# Reading a nanobody interface on TonB

The surface this nanobody covers on TonB, an energy transducer from Prevotella histicola, takes in one face of a helix, a nearby loop, and a strand leading into the end of the chain.

Target sequence: MPSYRGGYTTFLHDFSTNFQYSNQIDNNIQTNIVVQYVINKKGRLVGARIFNKEDKDLSCFDKAVLEALEKVQNWTPGEYHHKKVNVIIKQTIQIDMH

Starting nanobody: QVQLVESGGGLVQAGGSLRLSCAASRRTFSKLSMAWFRQAPGKEREFVAKISPTGRTTTYGDSVKGRFTISRDNAEYLVYLQMDSLKPEDTAVYYCAARMIINLGRPLDGFQYWGQGTQVTVSS

Residues are numbered sequentially along each chain, without an antibody numbering scheme. All structures and outcomes here are model predictions, untested by experiment.

At the start, the binder's CDR3 loop lies between the target's helix (Tyr8 to Thr17) and strand (Gln91 to Asp96), while CDR2 reaches the target's Asp26. Each step changes binder residues in the parent, the best design so far. Unless a variant is said to replace it, the parent stays.

## Valine in place of Arg27, threonine in place of Ser33, valine in place of Ile101, phenylalanine in place of Arg106

In CDR1, Arg27 grazes the target's Thr17 and Ser33 hydrogen-bonds to the backbone of its His98. In CDR3, Ile101 rests on target Phe19 and Met97 and pairs backbones with Asp96, while Arg106 lies against Tyr8. Should this variant be considered a downgrade?

Yes, a predicted downgrade. No reliable binding arrangement emerges, and no single change can be blamed.

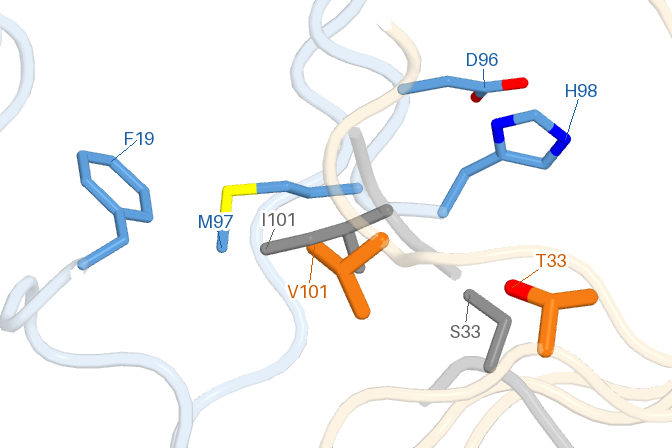
Valine in place of Ile101 and threonine in place of Ser33 near target Phe19, Asp96, Met97 and His98, with old side chains gray, new ones orange and target residues blue. Only one of the repeated predictions is pictured each time, with dashes for its possible hydrogen bonds; the text counts only contacts that most of the models share.

## Isoleucine in place of Lys31, tryptophan in place of Thr57, phenylalanine in place of Met100, valine in place of Gln112

Lys31 hydrogen-bonds to the target backbone at Ser16 and Phe19, and Met100 rests on the helix at His13 and Ser16. Thr57 in CDR2 and Gln112 in CDR3 have no lasting contact. Briefly, what happens to binding?

It is predicted to improve greatly, and this variant becomes the parent. Trp57 covers target Asn28 and His98, Phe100 adds Leu12 to methionine's contacts, and Val112 meets Thr9, though Ile31 only brushes the helix. Binder Lys50 also gains a salt bridge to target Asp96. Burying more surface under nonpolar side chains probably helps, but the credit is shared.

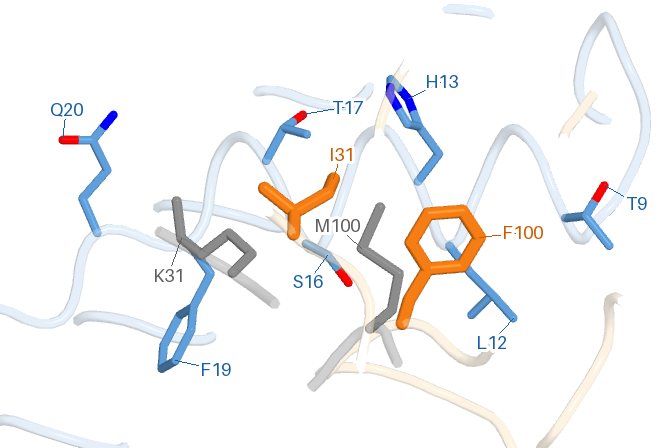
Phenylalanine in place of Met100 and isoleucine in place of Lys31, with target Leu12, His13, Ser16 and Thr17.

## Glutamine in place of Thr28, threonine in place of Ile102, glycine in place of Asn103, asparagine in place of Val112

Thr28 touches the target's His13, and Val112 its Thr9. Ile102 sits among target Phe15, Ser16, Phe19, Ile93 and Ile95, while Asn103 hydrogen-bonds to Gln94, partly backbone to backbone. Do these changes make the association less stable?

Yes, much less stable by prediction, with no dependable placement of the binder. Added polarity at nonpolar contacts and a floppier backbone at the strand are both plausible causes.

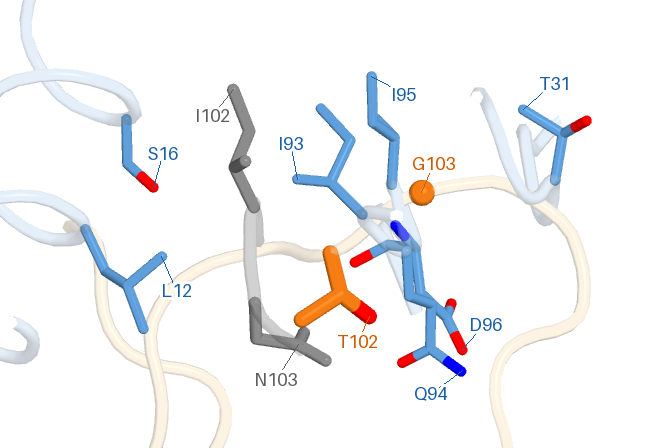
Threonine in place of Ile102 and glycine in place of Asn103, laid onto the parent's pose near target Leu12, Ser16, Ile93 and Gln94.

## Valine in place of Ile102, glutamate in place of Tyr113

Ile102 occupies the largely hydrophobic patch between target helix and strand, and Tyr113 skims the target's Thr9. If we swap in this variant, does the binder hold on any differently?

Yes, it is expected to lose much of its hold, and its position becomes uncertain. Valine may underfill the patch, although the new charge could also contribute.

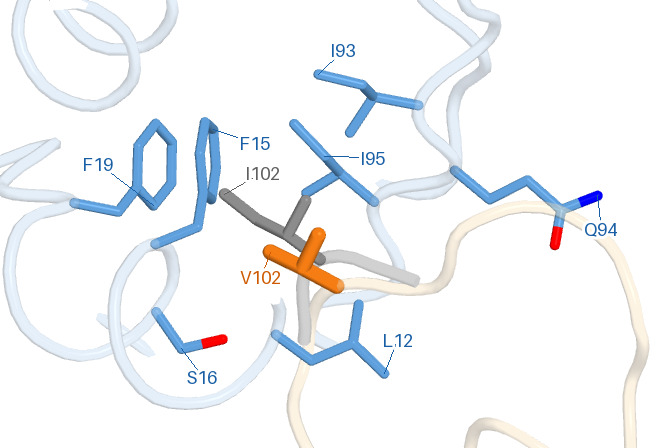
Valine in place of Ile102, with target Phe15, Phe19, Ile93 and Ile95.

## Leucine in place of Ile102, aspartate in place of Asn103

Ile102 nestles against the target's Phe15 and Phe19, while Asn103 pairs with its Gln94. Would this variant count as a downgrade from the parent?

Yes, a large predicted downgrade, without a trustworthy complex. Leucine branches differently from isoleucine, and aspartate trades a side-chain hydrogen-bond donor for a charge. Either could spoil the fit.

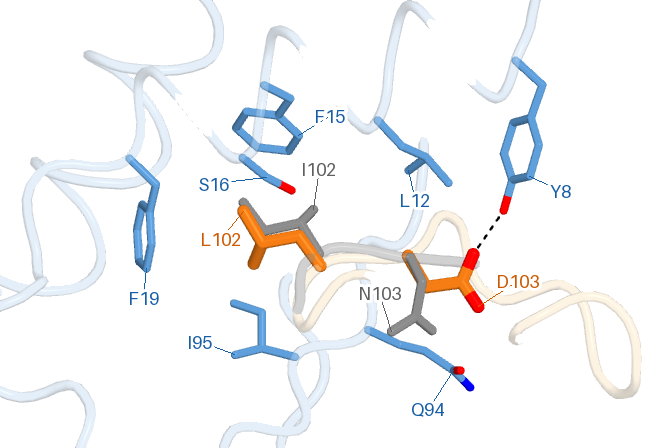
Leucine in place of Ile102 and aspartate in place of Asn103, with target Phe15, Phe19, Gln94 and Ile95.

## Alanine in place of Ile101

Ile101 pairs its backbone with the target's Asp96 and leans on Met97. What does alanine do to binding?

It severely impairs predicted binding, and the model cannot place the binder with confidence. Alanine can still make backbone hydrogen bonds, so the side chain likely matters, through packing or because its branched shape favors an extended backbone.

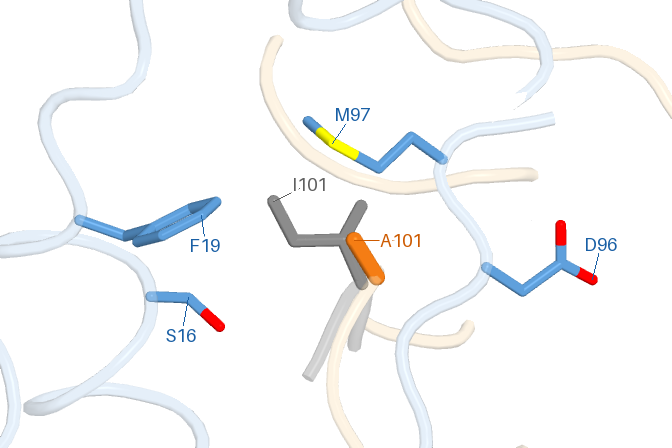
Alanine in place of Ile101, with target Phe19, Asp96 and Met97.

## Alanine in place of Thr28, arginine in place of Leu104

Thr28 contacts the target's His13, and Leu104 lies against its Tyr8, Leu12 and Gln91. Is the association less stable with these changes?

Yes, the computed association is far less stable, and no convincing arrangement appears. A long, charged arginine may be awkward here, but its effect cannot be separated from alanine's.

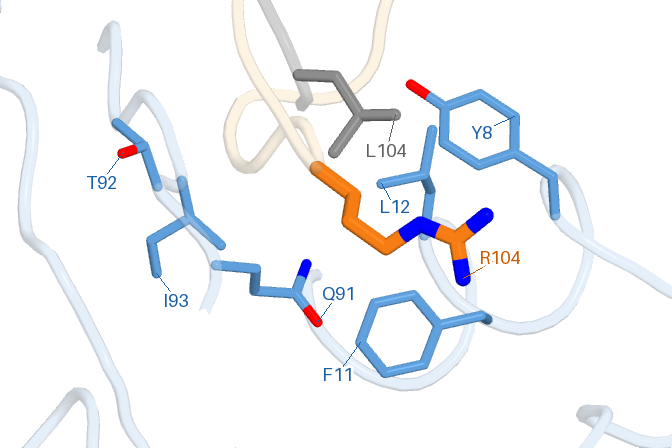
Arginine in place of Leu104, with target Tyr8, Leu12 and Gln91.

## Glutamine in place of Leu104

Leu104 bridges the target's helix and strand through Tyr8, Leu12 and Gln91. With glutamine swapped in, does the binder hold on differently?

Yes, its modelled hold is far weaker. Gln104 touches and hydrogen-bonds to target Tyr8 but leaves Leu12 and Gln91, and binder Arg99, Ile102 and Asp109 each give up contact along the strand. This particular side chain seems to unsettle the surrounding loop.

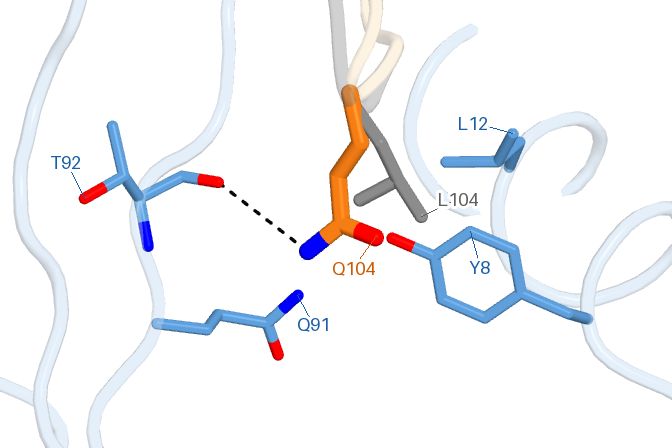
Glutamine in place of Leu104, with target Tyr8, Leu12 and Gln91.

## Phenylalanine in place of Ser52, alanine in place of Val112

Ser52 in CDR2 sits against the target's His98, and Val112 against its Thr9. Should we regard this variant as a downgrade?

Yes, a steep one in the prediction, which leaves the binder's placement unresolved. The ring may crowd the end of the target chain, while alanine offers the helix less surface.

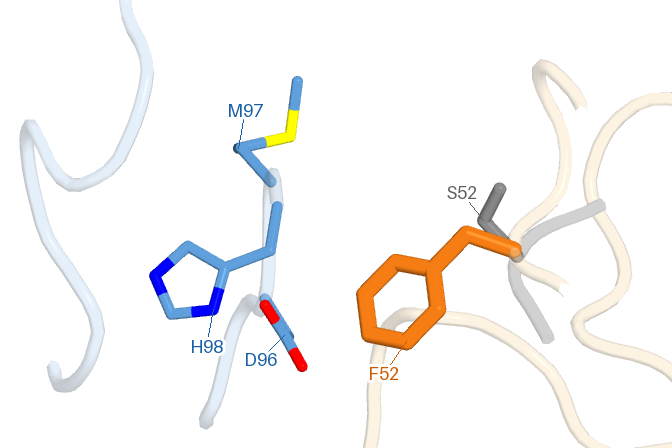
Phenylalanine in place of Ser52, with target Asp96, Met97 and His98.

## Lysine in place of Arg99

Arg99 in CDR3 forms a salt bridge with the target's Asp96 and a hydrogen bond with its Gln94. In short, how does lysine affect binding?

It improves predicted binding and is carried forward. Lys99 keeps the same interactions, binder Lys50 gains a hydrogen bond to the backbone of target His98, and Ile102 loses touch with target Ile95. The slimmer cation may fit more easily, though the contacts do not settle why.

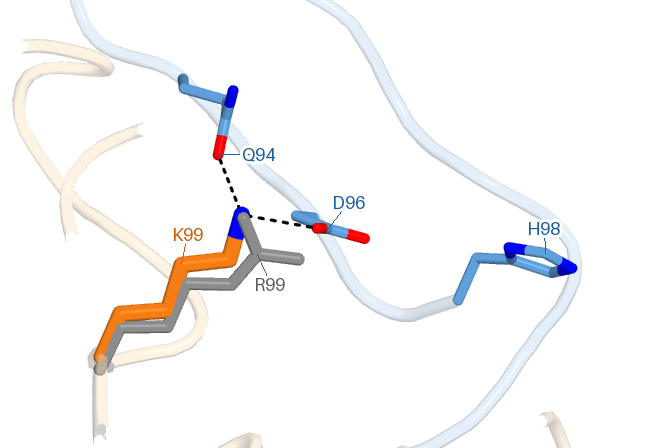
Lysine in place of Arg99, with target Gln94, Asp96 and His98.

## Arginine in place of Ser30, glycine in place of Pro107

Ser30 in CDR1 just reaches the target's Ile25, and Pro107 in CDR3 makes no persistent contact. Does this pair destabilize the association?

No, the association is predicted to become more stable, and both changes join the parent. Neither new residue holds the target, but binder Arg56 now hydrogen-bonds to target Gln24, and Trp57 extends onto Asp26. The benefit is presumably indirect.

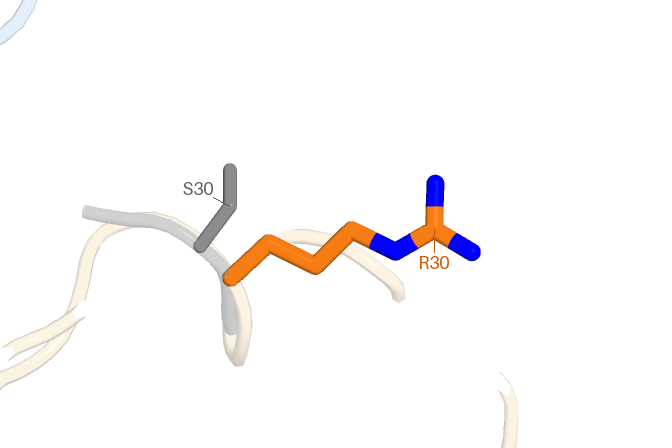
Arginine in place of Ser30, with no target residue close enough to draw.

## Leucine in place of Ile102, glutamate in place of Asn103, proline in place of Leu104, asparagine in place of Asp109

Ile102 contacts the target's Phe15, Ser16 and Phe19, and Leu104 its Tyr8, Leu12 and Gln91. Asn103 and Asp109 hydrogen-bond to target Gln94, with Asp109 near the like-charged Asp96. Does this variant hold the target any differently?

Yes, it is predicted to hold far more poorly, with no credible docked arrangement. Altering consecutive interface residues, one to a backbone-constraining proline, may outweigh any relief of charge repulsion.

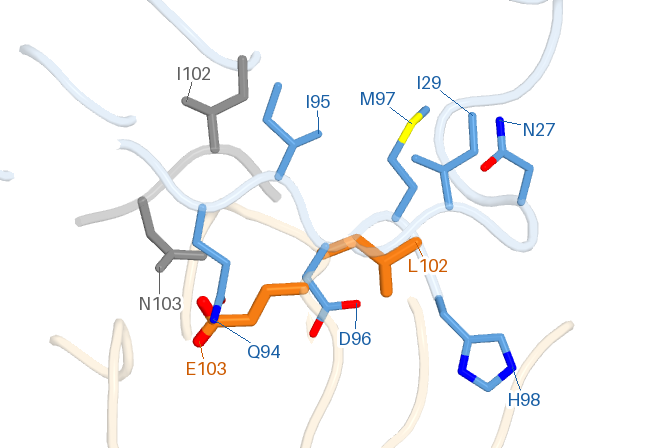
Leucine in place of Ile102 and glutamate in place of Asn103, laid onto the parent's pose near target Gln94, Ile95, Asp96 and Met97.

## Glutamate in place of Asp109

Asp109 hydrogen-bonds to the target's Gln94 while lying near its acidic Asp96. Is the glutamate variant a downgrade?

No, it is essentially a lateral move in the prediction, and the parent stays. Glu109 only brushes Gln94. The lost bond may matter little, or may be offset by reduced repulsion.

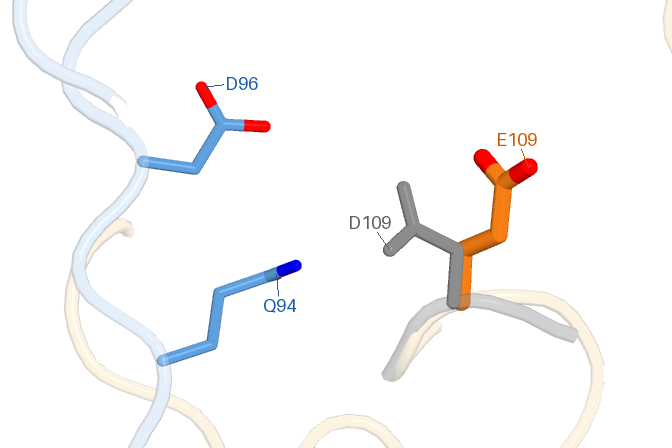
Glutamate in place of Asp109, with target Gln94 and Asp96.

## Methionine in place of Phe100

Phe100 covers Leu12, His13 and Ser16 on the target's helix. What does restoring the starting residue do to binding?

It sharply impairs predicted binding. Met100 keeps Leu12 and His13 but misses Ser16, and binder Arg56 and Trp57 lose their contacts with target Gln24 and Asp26. This lone change supports a real role for phenylalanine, whose broad, rigid ring probably seats better on the helix.

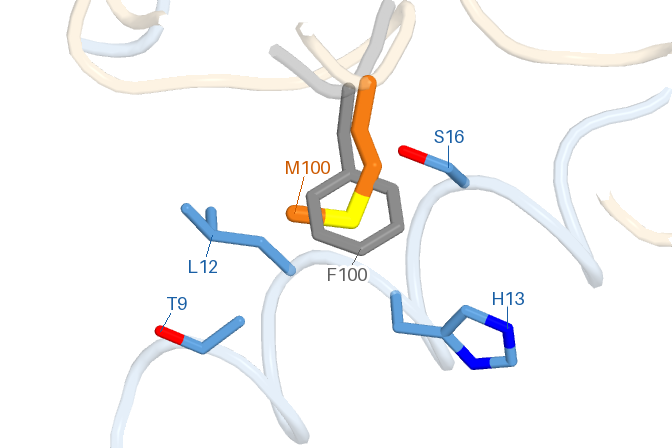
Methionine in place of Phe100, with target Leu12, His13 and Ser16.

## Asparagine in place of Thr54, phenylalanine in place of Ile102

Thr54 in CDR2 grips the target's Asp26 through hydrogen bonds and packing, while Ile102 meets its Phe15, Ser16 and Phe19. Do these changes weaken the association?

Yes, it is computed to be much less stable. The binder shifts, with Phe102 reaching target Phe61, Ile93 and Ile95, and Asn54 moving to Ile25. Binder Lys50 loses its salt bridge to target Asp96, and Ser52 lets go of Asp26. Extra hydrophobic contact apparently fails to repay the displaced polar anchors.

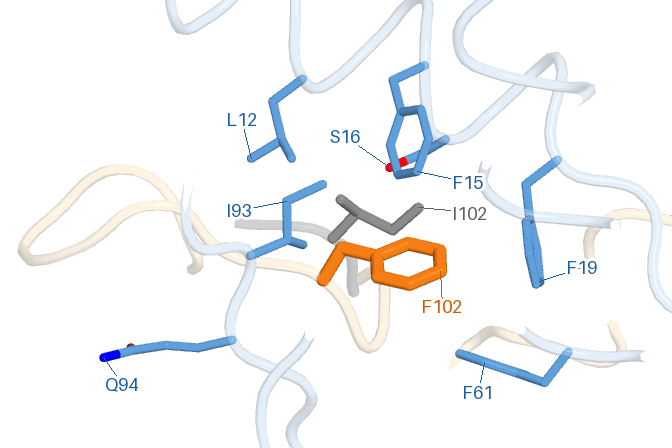
Phenylalanine in place of Ile102, with target Phe15, Phe19, Phe61 and Ile93.

## Arginine in place of Thr59, arginine in place of Lys99, leucine in place of Gly105, leucine in place of Val112

Thr59 and Gly105 lightly touch the target's His98 and Gln94, respectively. Lys99 engages its Gln94 and Asp96, and Val112 rests on its Thr9. If we swap these in, does the hold change?

Yes, the predicted hold falls greatly. The new residues make only glancing contacts, and Arg99 lacks the salt bridge. Since arginine made that bridge in earlier designs, the combined bulk may be pushing the surfaces apart.

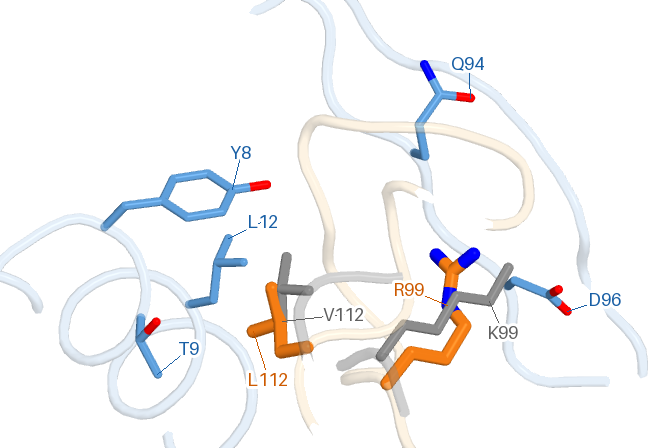
Leucine in place of Val112 and arginine in place of Lys99, with target Thr9, Leu12, Gln94 and Asp96.

## Glycine in place of Arg56, threonine in place of Trp57

Arg56 hydrogen-bonds to the target's Gln24, and Trp57 spans its Asp26, Asn27, Asn28 and His98. Should this variant be called a downgrade?

Yes, a predicted downgrade. Gly56 has no steady partner, Thr57 retains only His98, and binder Ser52 releases target Asp26. The smaller residues likely leave the target loop poorly covered.

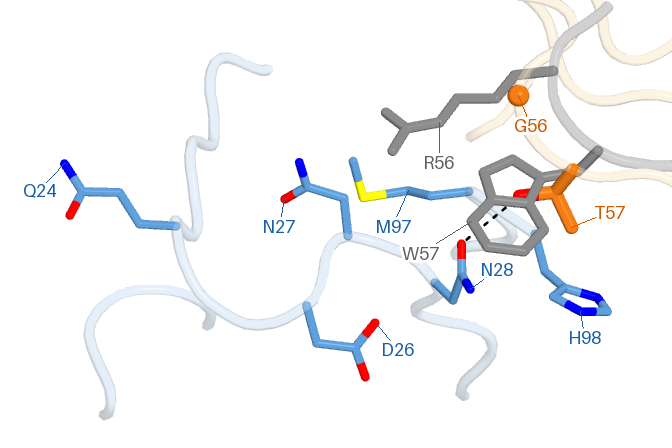
Threonine in place of Trp57 and glycine in place of Arg56, with target Gln24, Asp26, Asn28 and His98.

## Tryptophan in place of Thr54, tryptophan in place of Tyr113

Thr54 hydrogen-bonds to the target's Asp26, and Tyr113 has only a light touch on its Thr9. Briefly, what is the effect on binding?

These changes impair it in the model. Trp113 settles onto Thr9, but Trp54 lies against Asp26 without threonine's hydrogen bonds, and binder Pro53 leaves the target loop. A small hydroxyl-bearing residue probably suits that carboxylate better.

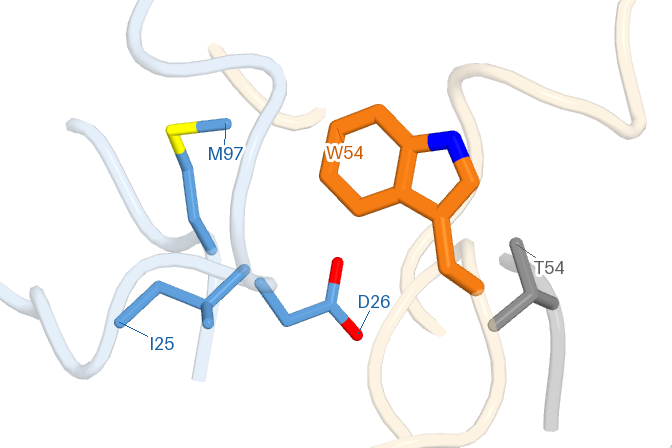
Tryptophan in place of Thr54, with target Ile25, Asp26 and Met97.

## Tyrosine in place of Trp57, serine in place of Leu104

Trp57 covers the target's Asp26 to Asn28 and His98, while Leu104 touches its Tyr8, Leu12 and Gln91. Does this pair make the association less stable?

No, predicted stability is about the same, and the parent stays. Tyr57 covers the same residues, Ser104 keeps only Tyr8, and binder Arg56 gains contact with target Asp26. Leucine is thus not essential here, though the contacts do not explain why serine is tolerated in this pair while glutamine alone is not.

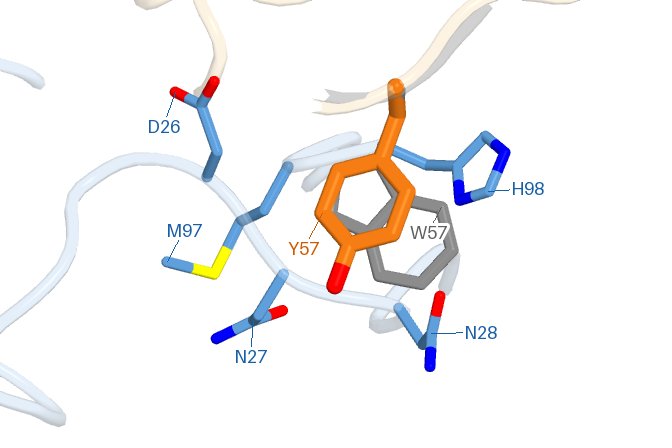
Tyrosine in place of Trp57, with target Asp26, Asn27, Asn28 and His98.

## The resulting design and what this surface favors

The best design overall carries Arg30, Ile31, Trp57, Lys99, Phe100, Gly107 and Val112. It is predicted to bind far better than the start, with a confidently modelled interface.

Final nanobody: QVQLVESGGGLVQAGGSLRLSCAASRRTFRILSMAWFRQAPGKEREFVAKISPTGRWTTYGDSVKGRFTISRDNAEYLVYLQMDSLKPEDTAVYYCAAKFIINLGRGLDGFVYWGQGTQVTVSS

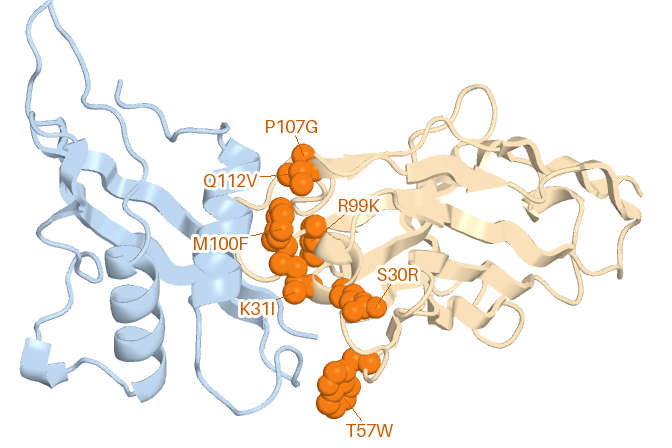
The final complex, with the target pale blue, the binder pale orange and side chains that differ from the start as orange spheres.

On the target's helix, the predictions favor nonpolar cover: phenylalanine at binder position 100 over Leu12, His13 and Ser16, and isoleucine at 102 against Phe15 and Phe19. Every replacement of Ile102 fares badly, though always alongside other changes.

Along the target's strand, they favor backbone pairing through binder Ile101 and Asn103, with lysines at 50 and 99 meeting target Asp96. At the target's loop, they favor small hydroxyl-bearing residues at binder positions 52 and 54 to bond with Asp26, and an aromatic ring at 57 reaching across to His98.

The predictions most clearly disfavor methionine at binder position 100, alanine at 101 and glutamine at 104. They also caution against bulk at 52 or 54, and against extra packing that costs the bonds to the target's Asp26 and Asp96.